Designing a minibinder against acyl carrier protein from Azohydromonas lata

Target sequence: MSSAGMQSCGHNEDGVEAGVEEIFREVLMAPALTLEPQMVTGDHERWDSMANVEILLACEARWGIEFRFAEIDAIRSVGDLVRAIRMARSRR

Starting binder sequence: SAAAFIAYSAFNLIQESGLPLGGKSGKEIFEDLKAKGKEYPDDLEKLFDWVTEYLKEELKFSDEDTEDIMDQLKEQTKQFMERMAARAAQ

This is the structural model for those sequences.
């Protein structure tokens, strides 16, 4: 039984997902890395707490944003990071 | 910038410590650290000195806990700067 009809029809073509993937590849020194929205810190061996800080800083620089505490506190996964970036962009 | 890294990294280390925060919320600590990082963008020694006193005076960390956190922060900052320098050399 296929559940293909339950797939989301909406998405944002703003380049955030691709940009985040590029940042992860650079910071984690993993040029072949493919990100999935459910991935969390620790899923890649180089994705430790220091790398997490580097990723956040790189995101701020890439999109000219500044994360607020509530946005940082809500990030658990790649998907959460993408959402936080989109929230910070719409706020400015 | 190295100052921005120090602010974020210090916040992360404080949160990972699990220590009582002297009555400060995570939000207050995050905002205090980010503001100070912007104040000392080029004088990292001053920023480290300020963070040391902040841990002791504002968060009420013991001298031992403060030293432990500051050792980690300085080591992480050193590694960050080495990585930035290596990237710039390519």
């Amino acid at each position: 039984m296929s559940s293909a009809g339950m797939q989301s029809c909406g998405h944002n073509e703003d380049g955030v997902e691709a940009g985040v993937e590029e940042i992860f590849r650079e910071v984690l020194m993993a040029p072949a890395l493919t990100l999935e929205p459910q991935m969390v810190t620790g899923d890649h061996e180089r994705w430790d707490s220091m790398a997490n800080v580097e990723i956040l800083l790189a995101c701020e620089a890439r999109w000219g944003i500044e994360f607020r505490f509530a946005e940082i506190d809500a990030i658990r996964s790649v998907g959460d990071l993408v959402r936080a970036i989109r929230m910070a962009r719409s706020r400015r | 910038s190295a100052a921005a890294f120090i602010a974020y990294s210090a916040f992360n280390l404080i949160q990972e410590s699990g220590l009582p925060l002297g009555g400060k919320s995570g939000k207050e600590i995050f905002e205090d650290l980010k503001a100070k990082g912007k104040e000392y963008p080029d004088d990292l020694e001053k920023l480290f000195d300020w963070v040391t006193e902040y841990l002791k005076e504002e968060l009420k960390f013991s001298d031992e806990d403060t030293e432990d956190i500051m050792d980690q922060l300085k080591e992480q900052t050193k590694q960050f700067m080495e990585r930035m320098a290596a990237r710039a050399a390519q």

Every structure and outcome here is computed, with each effect inferred by comparing predicted interfaces and none measured.

1. F11D/G26E/F80A should come out behind the incumbent, here the starting design. On binder helix 1, D11 loses the phenylalanine's contact with target F69, and on helix 4, A80 hardly reaches target E54. E26, on helix 2, meets F69 but puts negative charge near target D73. Lost aromatic packing and charge repulsion are both plausible costs, and this trial cannot separate them.

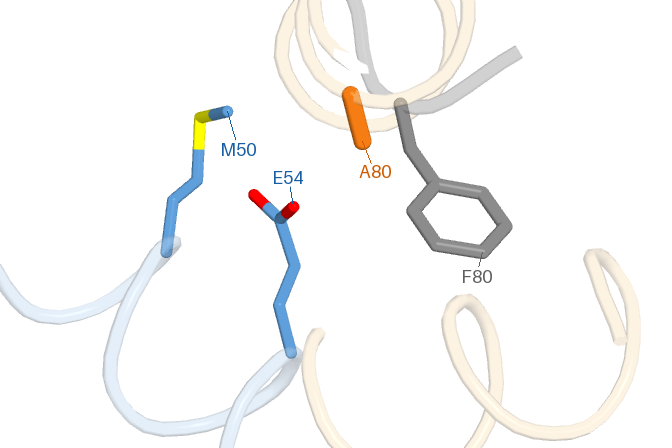
F80A is shown beside target M50 and E54, with the old side chain gray, the new one orange and target residues blue. Dashes in these pictures mark polar contacts in a single prediction; the discussion ignores those that don't recur across predictions.

2. F5T/R87H registers as a large predicted regression from the incumbent. F5, on binder helix 1, lies across target M50, V53 and L57, whereas the small, polar threonine reaches only L57. On helix 4, H87 trades a salt bridge to target E54 for a hydrogen bond to target E26. Poorer cover of that hydrophobic patch may add to the cost of the lost charge pair.

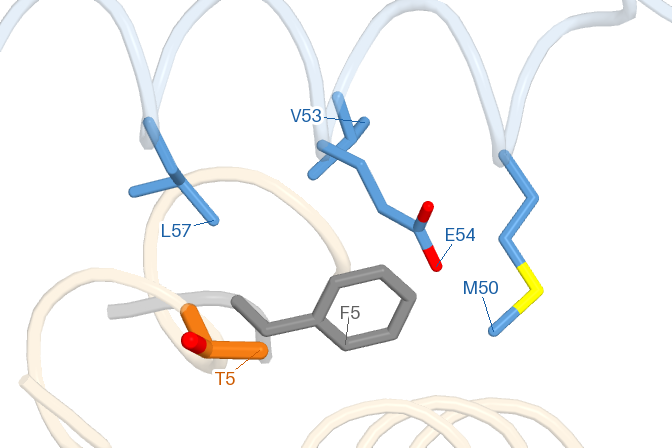
F5T is shown with target M50, V53, E54 and L57.

3. R83Y/R87Y yields a binder predicted to grip less firmly than the incumbent. Both helix 4 arginines form salt bridges with target E54, and R83 also rests against target M50. The tyrosines give up these contacts and hydrogen-bond to target E26, Y83 through that residue's backbone. The new bonds apparently do not make up the difference.

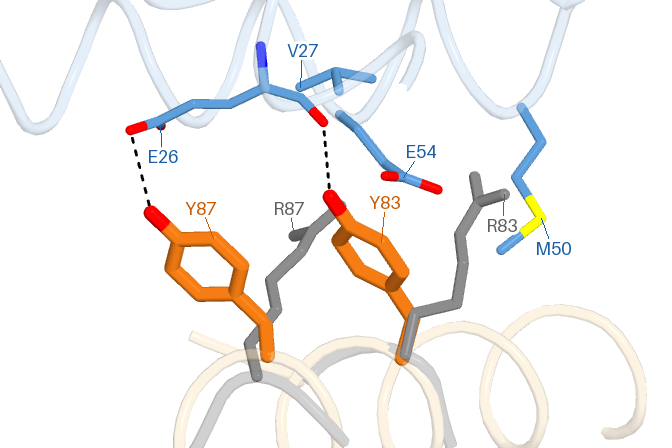
R83Y and R87Y are shown with target E26, V27, M50 and E54.

4. On this prediction, E16N/R83V would weaken binding. E16, on binder helix 1, only grazes target S49, and the shorter asparagine has no lasting contact. V83 scarcely reaches target M50 or E54. Both mutations withdraw from the target without adding anything, and either could be responsible.

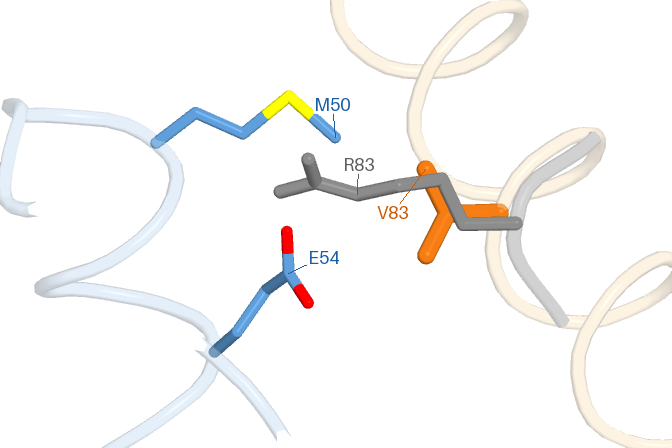
R83V is shown with target M50 and E54.

5. For E16N/F80I, predicted affinity declines from the incumbent's. N16 again loses touch with target S49. I80 keeps the contact with target E54 and adds M50, while binder A4 gains target L57, so the contacts do not readily explain the decline. E16N is common to this trial and the previous one, but is not tested alone.

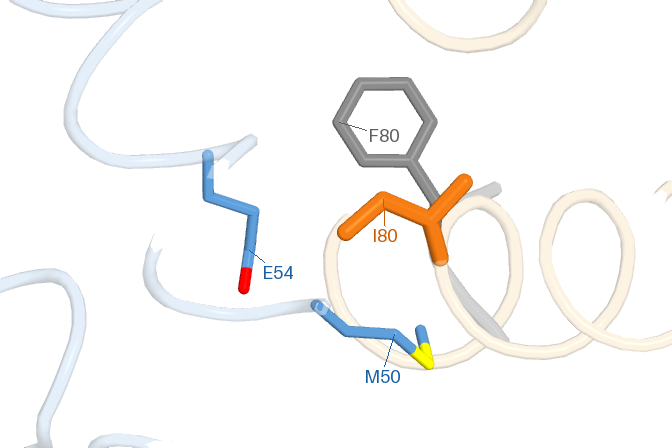
F80I is shown with target M50 and E54.

6. If tested, N12D/E16H/Q76H should come out about level with the incumbent. On binder helix 1, D12 gains a hydrogen bond to target S49 and contact with V53, while H16 stays as marginal as the glutamate. On helix 4, H76 settles against target M50. Extra contacts need not mean a better design, and these mutations are not kept.

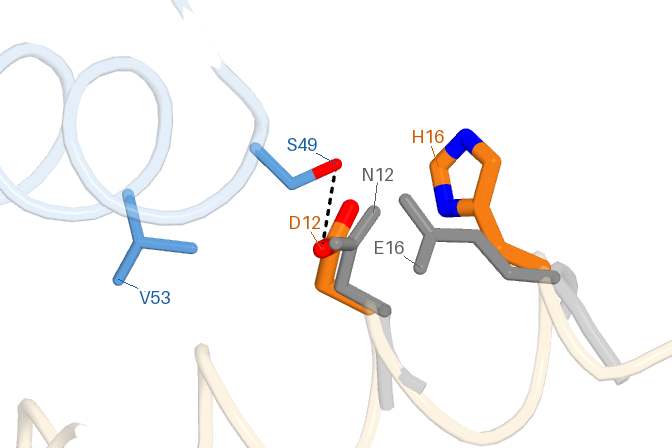
N12D and E16H are shown with target S49 and V53.

7. F5W/E16L is a predicted step back from the incumbent. Binder W5 retains target M50, V53 and L57 and extends to E54, while L16 only brushes target S49. The contacts show no obvious loss. The larger ring may fit the patch less comfortably, or leucine may suit the polar surroundings of S49 poorly.

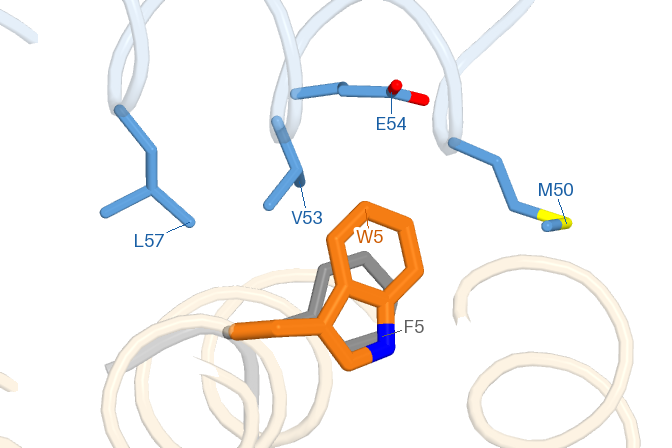
F5W is shown with target M50, V53, E54 and L57.

8. F11A/K27V gives a binder expected to hold the target far less firmly. F11 and K27 both touch target F69, from binder helices 1 and 2. V27 keeps that contact but A11 loses it, and binder F30 slips off target R68. As in trial 1, removing the ring at position 11 accompanies a setback, suggesting that F69 favors an aromatic neighbor there.

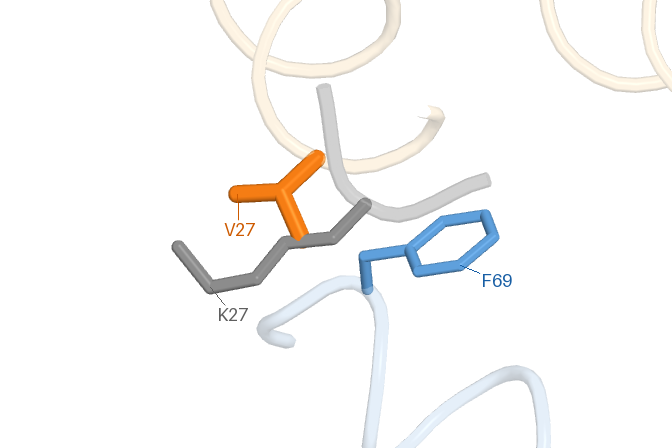
K27V is shown with target F69.

9. By this prediction, Q79F/F80V/R87Y would make binding much weaker. On binder helix 4, F79 and V80 preserve contacts with target M50 and E54, respectively. Y87 gives up the salt bridge to E54 and only skims target E26, and binder F30 again loses target R68. The missing charge pair is a likely contributor, though its share is unknown.

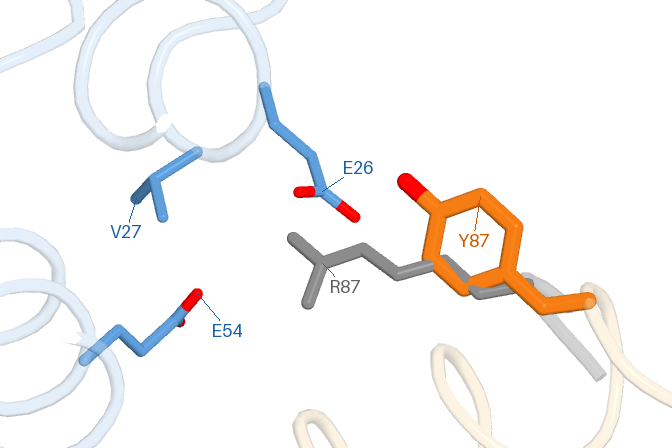
R87Y is shown with target E26, V27 and E54.

10. With F5M/R87E, predicted affinity falls below the incumbent's. Binder M5 touches target L57 but misses M50 and V53, so being hydrophobic seems insufficient at this position. E87 replaces the salt bridge to target E54 with a negative charge beside target E26, which is probably unfavorable.

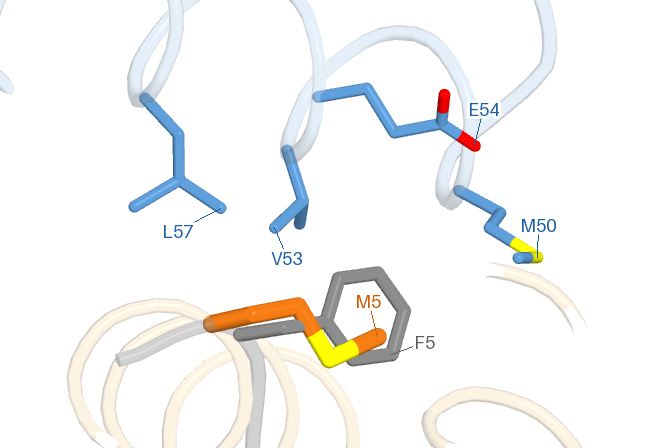
F5M is shown with target M50, V53, E54 and L57.

11. S9M/Q76D/R83E should come out ahead of the incumbent. S9, on binder helix 1, hardly reaches target V53, whereas methionine lies against both M50 and V53. Binder E16 also gains a hydrogen bond to target S49. D76 remains peripheral to M50, and E83 gives up M50 and exchanges its salt bridge for a like charge near target E54. Fuller hydrophobic packing by M9 is the likeliest gain, and the R83 salt bridge appears dispensable. All three mutations carry forward into the new incumbent.

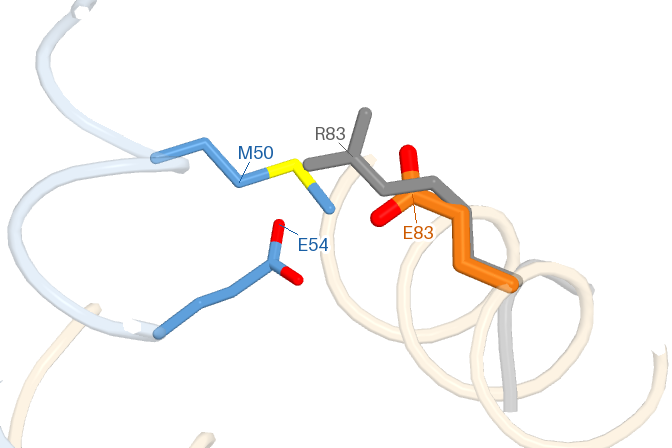
R83E is shown with target M50 and E54.

12. K27E/G37A/F80Y brings essentially no predicted change from the new incumbent. Binder E27 still touches target F69 despite the charge reversal, which suggests that the side chain's carbon stem provides the contact. Position 37, on helix 2, stays clear of the target, and Y80 keeps an aromatic ring against target E54. The incumbent stands.

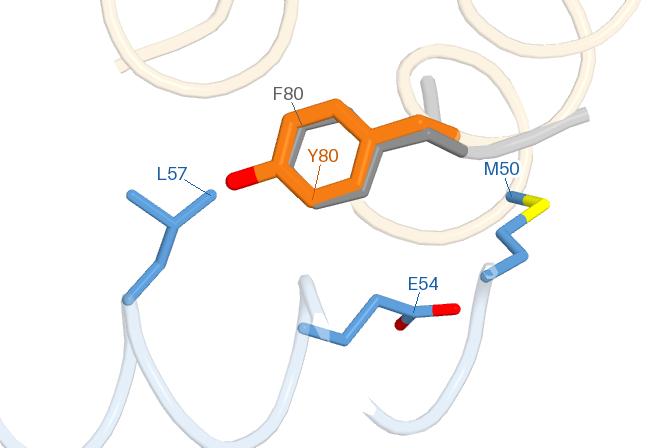
F80Y is shown with target M50, E54 and L57.

13. M9F/E16A yields a binder predicted to grip far less firmly. The variant cannot be placed reliably on the target, so its contacts are unknown. In the incumbent, M9 nestles against target M50 and V53, and E16 hydrogen-bonds to target S49. A rigid ring may not fit where flexible methionine does, and alanine cannot supply that side-chain bond.

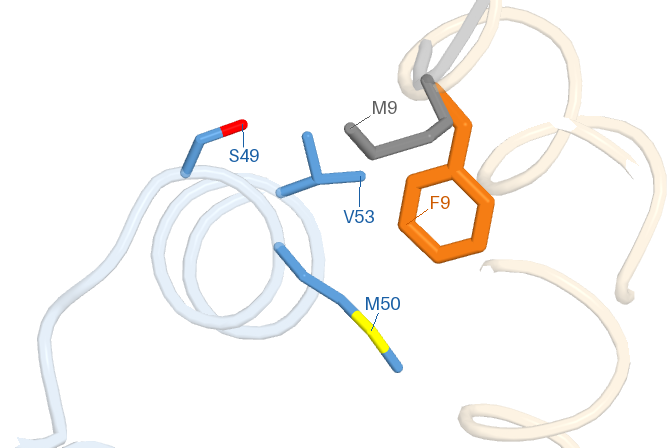
M9F is shown with target S49, M50 and V53, the variant laid onto the earlier design's pose.

14. M9T/K27L/R87K would, as modelled, make binding weaker. Binder T9 loses target M50 and only grazes V53, while L27 maintains contact with target F69. K87 keeps the positive charge but not the salt bridge to target E54. Binder Y8 also loses packing against target L57 and E60, and E16 loses its bond to S49. The losses fit a need for reach at positions 9 and 87.

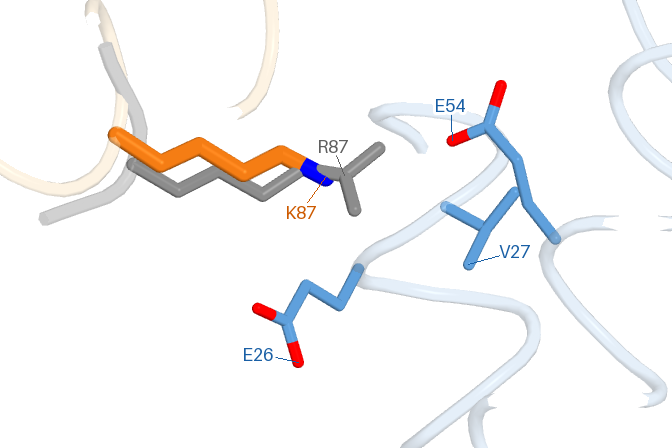
R87K is shown with target E26, V27 and E54.

15. For F5V/F30Y, predicted affinity drops steeply. Binder V5 reaches only target L57, as threonine and methionine did. On helix 2, Y30 keeps target F69 and I72 and hydrogen-bonds to the backbone of target F67, but loses R68. Binder Y8 and E16 lose their hydrogen bonds to target E60 and S49. The new bond evidently cannot offset this wider disturbance.

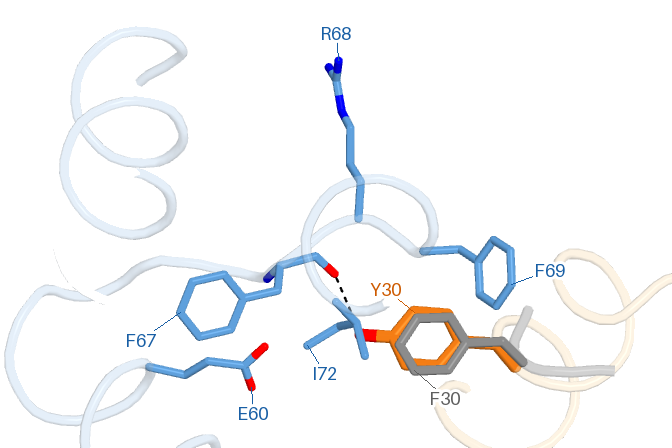
F30Y is shown with target E60, F67, R68, F69 and I72.

16. If tested, G26K/K34M should finish ahead of the incumbent. On binder helix 2, K26 supplies a side chain against target F69, without the negative charge that glutamate brought near D73 in trial 1. M34 gives up the lysine's salt bridges to target E60 and E66 and its hydrogen bond to the F67 backbone. Meanwhile, binder Y8 gains target I72 and M9 gains S49. Closer packing may outweigh the lost polar contacts, though neither mutation can be credited alone. Both carry forward.

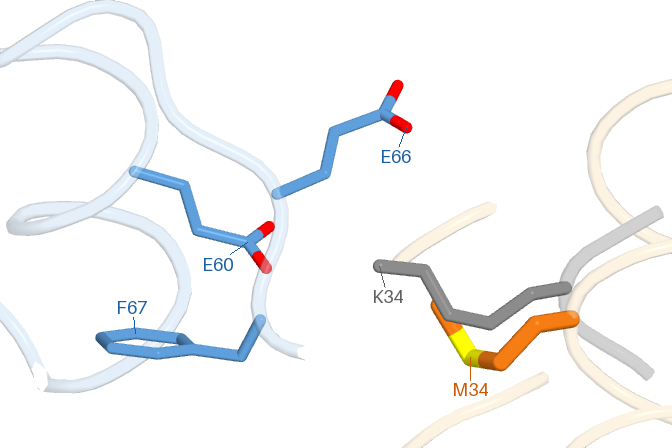
K34M is shown with target E60, E66 and F67.

17. K27I/E83F/R87V is predicted to be a large regression from this incumbent. Binder I27 still meets target F69. F83 leaves the like charge of target E54 to lie against target E26 and V27, and V87 also touches E26, forfeiting the E54 salt bridge. Binder M9 loses target S49. Hydrophobic contact around E26 seems a poor substitute for the charge pair.

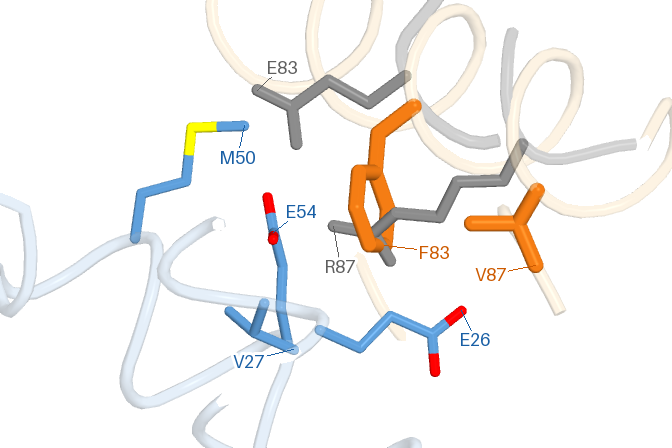
E83F and R87V are shown with target E26, V27, M50 and E54.

The best design overall comes from trial 16 and carries S9M/G26K/K34M/Q76D/R83E. It is predicted to bind more strongly than the starting design, and its interface is modelled with confidence.

Final binder sequence: SAAAFIAYMAFNLIQESGLPLGGKSKKEIFEDLMAKGKEYPDDLEKLFDWVTEYLKEELKFSDEDTEDIMDQLKEDTKQFMEEMAARAAQ

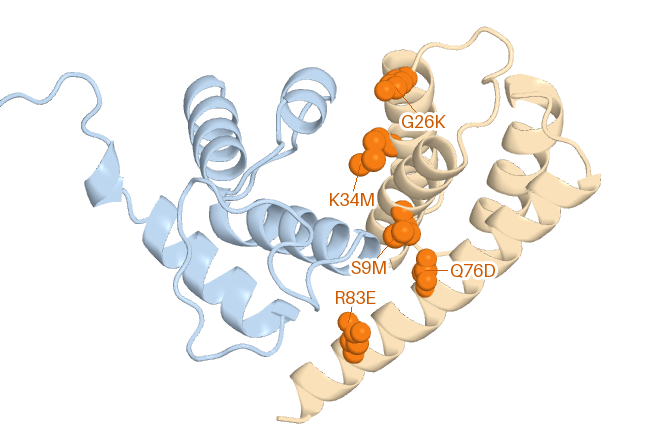
The final complex is shown with the target pale blue, the binder pale orange and side chains that differ from the start as orange spheres.

Because mutations always come in groups, the preferences at individual positions are inferences. The predictions favor close cover of the target's hydrophobic patch at M50, V53, L56 and L57. On binder helix 1, that means phenylalanine at 5, flexible methionine at 9, and the unaltered Y8, which also hydrogen-bonds to target E60. Variants with smaller or bulkier residues at 5 or 9 all fare worse.

Around target F69 and I72, the predictions favor the binder's F11 and F30 rings, with lysine at 26. Binder position 27 appears to tolerate lysine or glutamate, whereas every variant with a branched hydrophobic residue there falls behind.

At target E54, they favor an aromatic ring at binder position 80 and arginine at 87, whose replacement always accompanies a decline. Binder N12 and E16 add hydrogen bonds to target S49, and K38 pairs with target E66, while the salt bridges from binder positions 34 and 83 appear expendable. The predictions argue against shrinking the aromatic anchors or trading the R87 salt bridge for contacts with target E26.